The target was a bacterial PilZ domain-containing protein: MMDSGAGNSAGSDRKGKADRQFHRDYVVLRAIMSINEETPVSCGLMDISVGGAKCKMDFGEPKEKDKILLFVEAIGFRGKGSVIRTYYTPTGLEVAIKFDELQKDIPGKMLQYKIRSHESKLWKKQRR

The starting nanobody, numbered sequentially along its chain, was: EVQLVESGGGLVQAGGSLRLSCVASGITLKNNAMAWYRQPPGNERDWVATIFGSNTEYADSVKGRFTVSRDNAKNTLYLQMNSLEPEDTATYYCWDFFKNIWGQGTLVTVSS

The two are predicted to dock like this:
């Protein structure tokens, strides 16, 4: 219970520790993002769930409440959301996005991508 | 009104080349993102390549062999496919990011 609600105002370090438990999700996949319907820019997907995503920006400076259209090529994901948090790091700007609707097909898309990626590597090895 | 029409598919021997075209009408390709996907027989559509602005991105399986480009004056997206392999056999579709619109597809068959 403490990590769900009662500790949020009193113990941010517990949430911070959980968020930082080597969540070394660097850029895992390439993505592109439209901010407020403007020309899409490249970014890196760091994390994705049914409710949202975290991205590292190559270009552009999304701000809180900006409207986002996110496309993650390798898994065929296209989804609308808004920026709920931004964080400047030594390596660039990271943004957290909340999707407008739950994206329940994301776990399956990620699994399919992993399977295809593994099969492609095995196939290339066998062709030698 | 909005339409994407692919062409340029056909039968080619392994090691050969083909150039696919996707002509857009009712939308402008400039300042948009466009992608090529392919659907091998009996399988789901797989991402191939994306172009947005002057940037391009490719699936690992086609890097170095395929090139996506566009001609904004002709409102046309291209996919140049070199060193084709039998595994490249698929129906190839172009796709528009903002409108989420697909073309009808063009079949590419690579024989060994």
């Amino acid at each position: 219970m403490m990590d769900s609600g009662a500790g949020n105002s009193a113990g941010s370090d517990r949430k911070g520790k959980a968020d930082r438990q080597f969540h070394r999700d660097y850029v895992v996949l390439r993505a592109i993002m439209s901010i407020n319907e403007e020309t899409p820019v490249s970014c890196g997907l760091m994390d994705i769930s049914v409710g949202g995503a975290k991205c590292k920006m190559d270009f552009g400076e999304p701000k809180e409440k900006d409207k986002i259209l996110l496309f993650v090529e390798a898994i065929g994901f296209r989804g609308k959301g808004s920026v709920i948090r931004t964080y400047y790091t030594p390596t660039g700007l990271e943004v957290a996005i909340k999707f407008d609707e739950l994206q329940k097909d994301i776990p399956g898309k990620m699994l399919q991508y992993k399977i295809r990626s593994h099969e492609s590597k095995l196939w290339k090895k066998q062709r030698r | 009104e909005v339409q994407l029409v692919e062409s340029g598919g056909g039968l080619v021997q392994a090691g050969g080349s083909l150039r696919l075209s996707c002509v857009a009408s009712g939308i402008t390709l400039k300042n948009n993102a466009m992608a090529w996907y392919r659907q091998p027989p009996g399988n789901e559509r797989d991402w191939v390549a994306t172009i947005f602005g002057s940037n391009t991105e490719y699936a690992d399986s086609v890097k170095g062999r395929f090139t996506v480009s566009r001609d904004n004056a002709k409102n046309t997206l291209y996919l140049q496919m070199n060193s084709l392999e039998p595994e490249d056999t698929a129906t190839y579709y172009c796709w528009d990011f903002f409108k989420n619109i697909w073309g009808q597809g063009t079949l590419v068959t690579v024989s060994s």

All structures and effects on binding were computed rather than measured.

With N31V+N100Y in place, the target was predicted to be engaged far worse than by the starting design, which served as the baseline. Binder Asn31 in CDR1 had rested against target Thr39, and Asn100 in CDR3 against target Arg78. The variant could not be placed reliably, and the cost could not be assigned to either substitution.

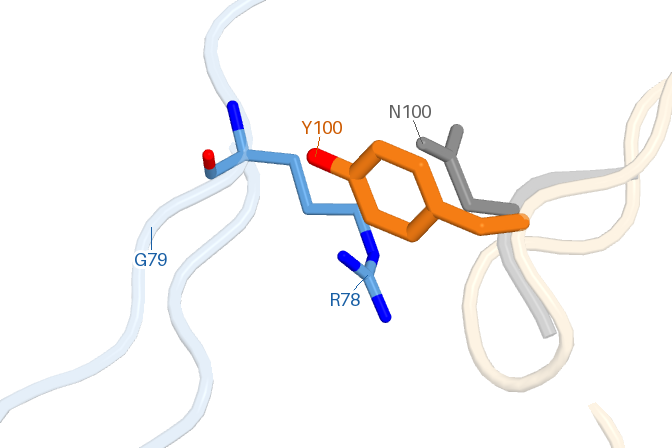
N100Y is overlaid on the baseline pose near target Arg78 and Gly79, with the old side chain gray, the new one orange and target residues blue. These views use one predicted model apiece and draw its polar contacts as dashes; a bond that most other predictions lack is treated as absent in the text.

Applied to the baseline, F97Y was predicted to be highly detrimental. Binder Phe97 in CDR3 had contacted target Ser34, Pro40, Leu69 and Phe71, with a backbone hydrogen bond to Arg78. No dependable complex emerged, possibly because this largely nonpolar site could not accommodate an added hydroxyl.

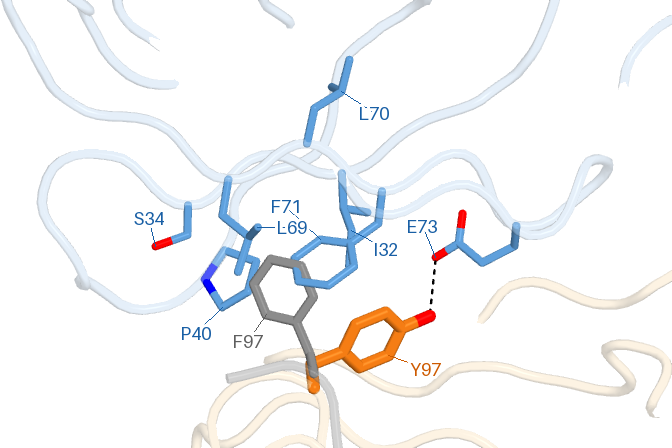
F97Y is shown among target Ser34, Pro40, Leu69 and Phe71.

The binder carrying E57L+N100T greatly underperformed the baseline in modelled binding. Leucine removed the charge with which Glu57 in CDR2 had formed a salt bridge to target Arg30, while threonine placed a branched side chain at the position facing target Arg78. Either could have mattered, and the new geometry was uncertain.

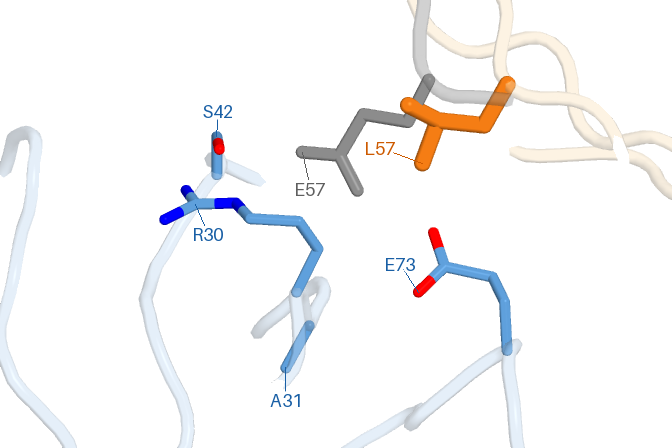
E57L is shown near target Arg30 and Glu73.

F98S was predicted to bind more loosely than the baseline. Binder Phe98 in CDR3 had lain against target Ser34, Glu37 and Pro40, its backbone hydrogen-bonded to Arg78. Serine was probably too small and polar to cover that surface, although its contacts could not be established.

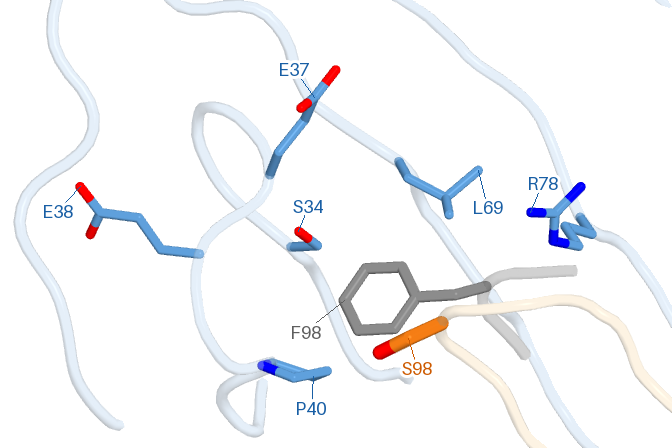
F98S is shown near target Ser34, Glu37, Pro40 and Arg78.

With F52N, the nanobody was expected to bind worse than the baseline. Its CDR2 residue Phe52 had covered target Ile32, Val41 and Ser42. The variant had no well-defined placement, but a polar amide plausibly suited this mostly hydrophobic patch poorly.

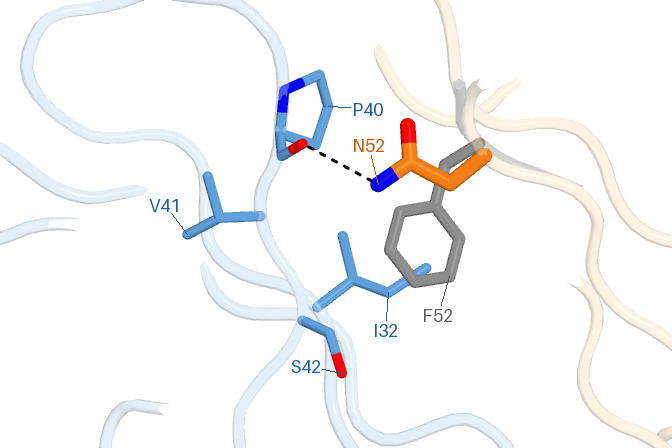
F52N is shown beside target Ile32, Val41 and Ser42.

On introducing N31H+F98L, computed binding rose sharply, and this variant became the baseline. Binder His31 only grazed target Thr39 and Pro40. Leu98 gave up target Ser34 and Glu37 but kept the Pro40 contact and the backbone hydrogen bond to Arg78. Binder Tyr37, Phe52 and Phe97 gained contacts with target Gly76, Pro40 and Leu70, respectively, and the close approach of like charges between binder Glu57 and target Glu73 disappeared. The smaller leucine may have let the interface settle, but this step did not separate the two substitutions.

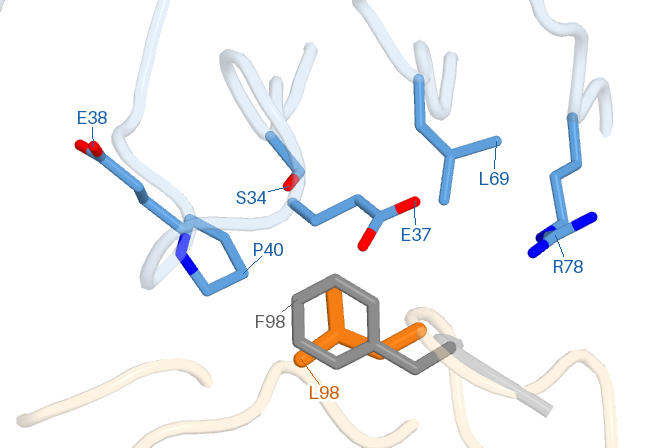
F98L is shown near target Ser34, Glu37, Pro40 and Arg78.

With L98T in place, predicted engagement was far poorer than for the new baseline. Thr98 retained the backbone hydrogen bond to target Arg78 but lost Pro40, and binder Ala33 lost contact with target Ile32. The hydrogen bond thus appeared insufficient without leucine's longer nonpolar side chain.

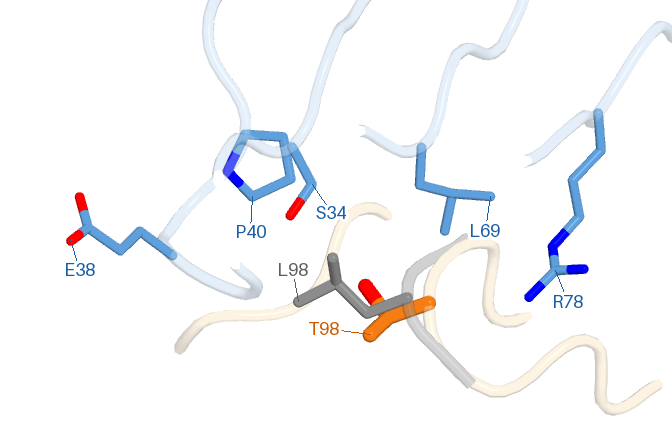
L98T is shown near target Pro40 and Arg78.

F52I was predicted to be strongly detrimental relative to the baseline, in which binder Phe52 spanned target Ile32, Pro40, Val41 and Ser42. No reliable arrangement was obtained. Isoleucine preserved hydrophobicity, so its branching next to the backbone may have been the obstacle.

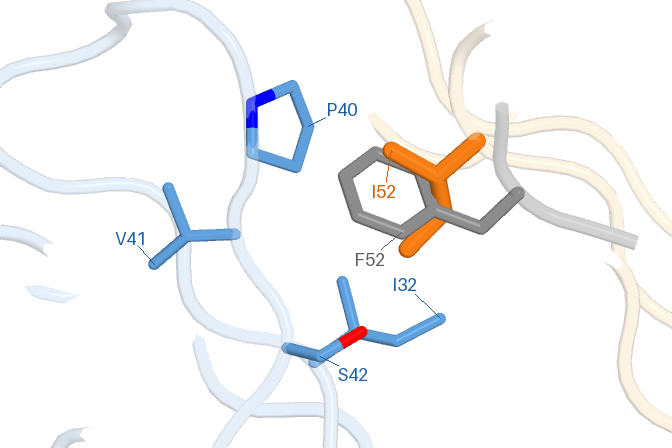
F52I is shown beside target Ile32, Pro40, Val41 and Ser42.

The binder carrying N100Q fell far short of the baseline in modelled binding. Asn100 had lain against target Arg78, and glutamine kept the amide while adding a methylene. The result suggested a tight constraint on length or loop geometry, though the variant's contacts remained undetermined.

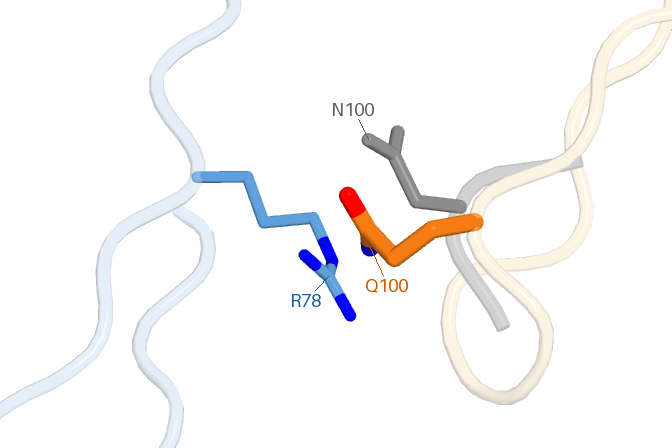
N100Q is overlaid on the baseline pose beside target Arg78.

E57D gave looser predicted binding than the baseline. Like Glu57, binder Asp57 touched target Arg30 and Glu73. It regained a salt bridge to Arg30 but brought its negative charge close to Glu73. Binder Thr50 gained target Ile32, whereas binder Phe52 and Leu98 both lost target Pro40. Repulsion and lost packing may have outweighed the salt bridge.

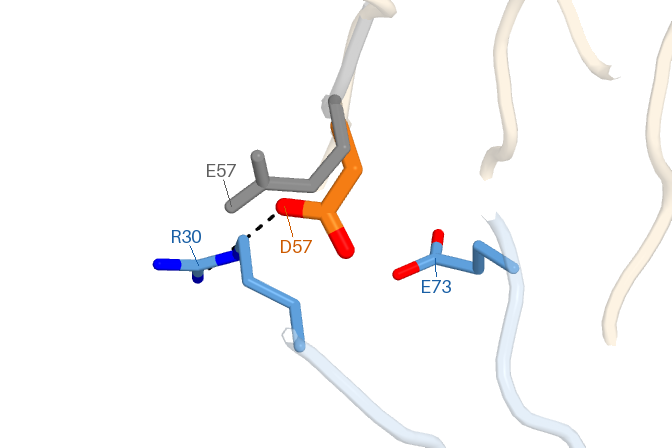
E57D is shown with target Arg30 and Glu73.

With T28S+L98F, the nanobody was expected to bind far worse than the baseline. Position 28 in CDR1 made no persistent contact in either form. Phe98 recovered target Ser34 and Glu37, but binder Tyr37, Trp47 and Phe97 lost target Gly76, Ala74 and Leu70, respectively. The ring may have made its own contacts at the expense of others, although an effect of T28S was not excluded.

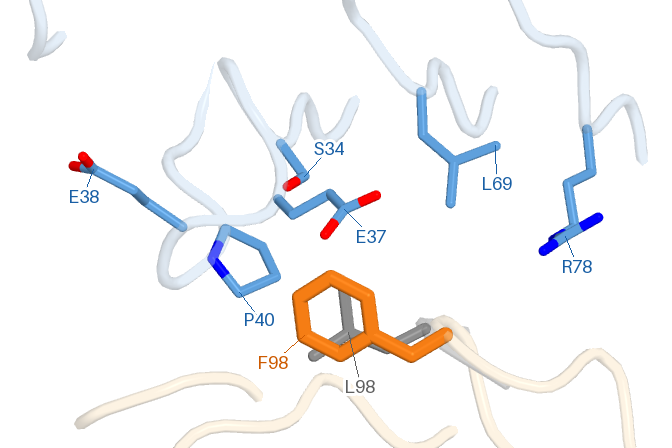
L98F is shown near target Ser34, Glu37 and Pro40.

On introducing F52L, computed binding rose greatly, and the substitution was carried into the baseline. Leu52 kept target Ile32, Pro40 and Val41 while releasing Ser42, and binder Thr50 gained target Phe71. Smaller than phenylalanine and branched farther from the backbone than isoleucine, leucine probably fitted the hydrophobic patch while letting Thr50 approach more closely.

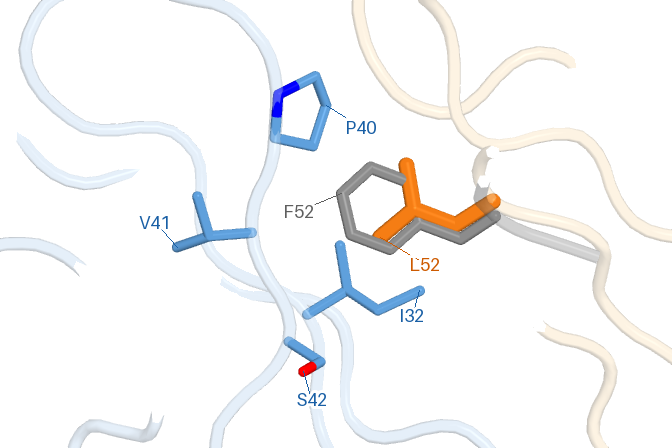
F52L is shown beside target Ile32, Pro40, Val41 and Ser42.

With T50N in place, the target was predicted to be engaged far less well than by this baseline. Binder Thr50 in CDR2 had touched target Phe71 and hydrogen-bonded to Glu73. The variant could not be positioned with confidence, perhaps because an amide could not reproduce threonine's compact pairing of methyl and hydroxyl groups.

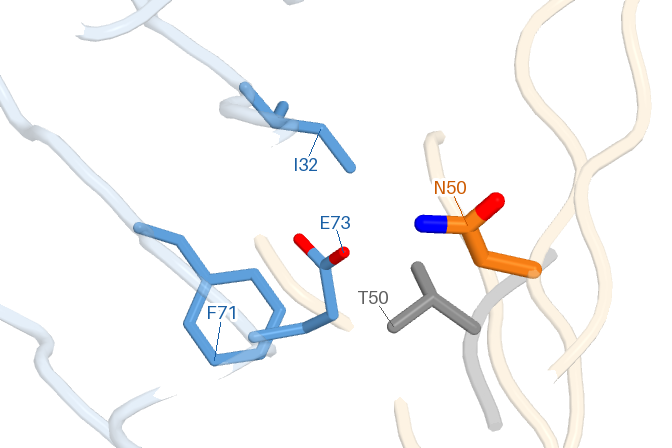
T50N is shown near target Ile32, Phe71 and Glu73.

Applied to the baseline, T50L+K99Y was predicted to be severely detrimental. Leucine lacked the hydroxyl for bonding to target Glu73, while tyrosine replaced a CDR3 lysine that had only brushed target Arg78. Loss of the hydrogen bond was a plausible cause, but the substitutions were not separated and the bound geometry was unclear.

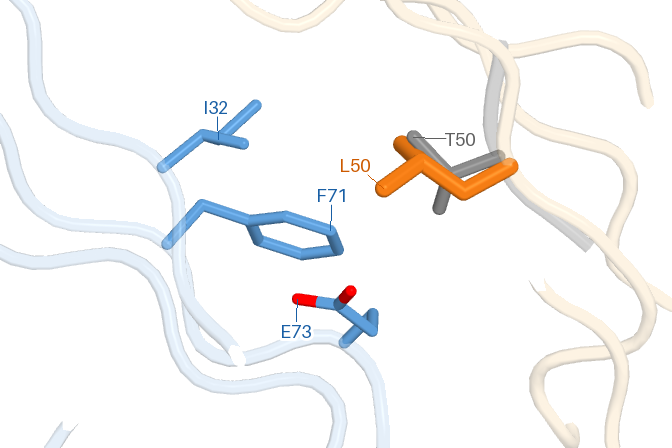
T50L is shown near target Ile32, Phe71 and Glu73.

The binder carrying E57A+F97I greatly underperformed the baseline in predicted binding. Alanine shortened the side chain facing target Arg30 and Glu73. Isoleucine replaced an aromatic residue that had reached target Ile32, Ser34, Pro40, Leu69, Leu70, Phe71 and Arg78. No trustworthy complex resulted, and either loss could have been responsible.

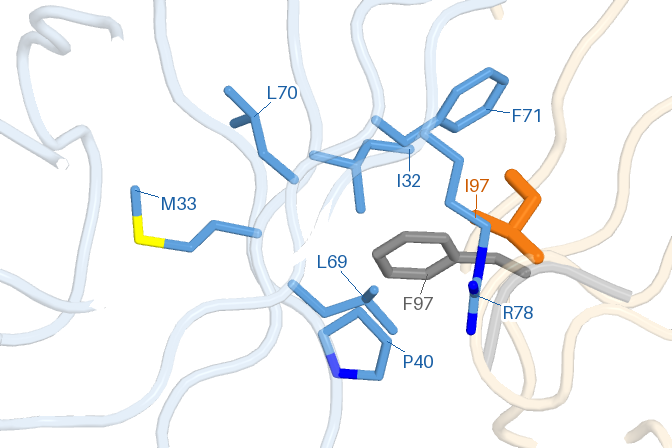
F97I is overlaid on the baseline pose among target Ile32, Pro40, Leu69, Leu70 and Phe71.

H31N+N55S was about equal to the baseline in predicted binding and was not retained. Binder Asn31, like histidine, only skimmed target Thr39 and Pro40, and position 55 in CDR2 had no lasting contact before or after. Together with the T28S+L98F result, this suggested that F98L had supplied most of the gain from N31H+F98L.

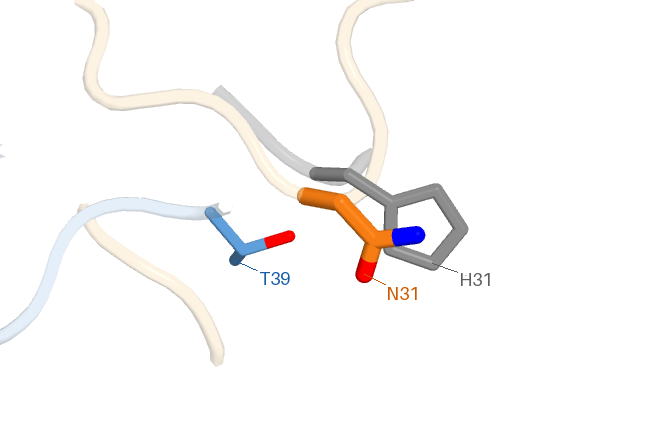
H31N is shown beside target Thr39.

The best design carried N31H+F52L+F98L, had a confidently modelled interface and was predicted to bind far better than the starting nanobody: EVQLVESGGGLVQAGGSLRLSCVASGITLKHNAMAWYRQPPGNERDWVATILGSNTEYADSVKGRFTVSRDNAKNTLYLQMNSLEPEDTATYYCWDFLKNIWGQGTLVTVSS

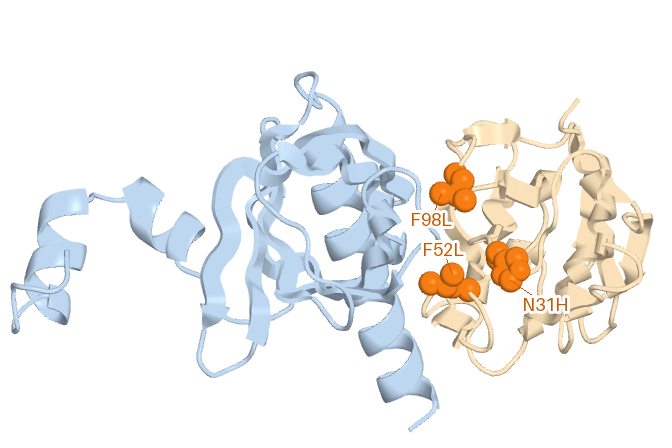
The final complex is shown with the target pale blue, the binder pale orange and the N31H+F52L+F98L side chains as orange spheres.

Overall, the predictions favored closely fitted nonpolar side chains over target Ile32, Pro40, Val41, Leu69 and Phe71, with binder Phe97 at the center and leucines at positions 52 and 98. Target Arg78 was held by backbone hydrogen bonds from binder Phe97 and Leu98 and by contacts with Trp95 and Asn100. Threonine was preferred at binder position 50, where it hydrogen-bonded to target Glu73, and glutamate at 57, beside target Arg30. Binder Ala33, Tyr37, Trp47 and a salt bridge from Asp46 to target Arg116 completed the interface, although these, like Trp95, were never varied.

The predictions disfavored small polar residues at binder positions 52 and 98, where phenylalanine also appeared inferior to leucine. They likewise argued against seemingly conservative replacements: isoleucine at 52, tyrosine at 97, asparagine at 50, aspartate at 57 and glutamine at 100. At these positions, side-chain shape appeared to matter as much as chemical class.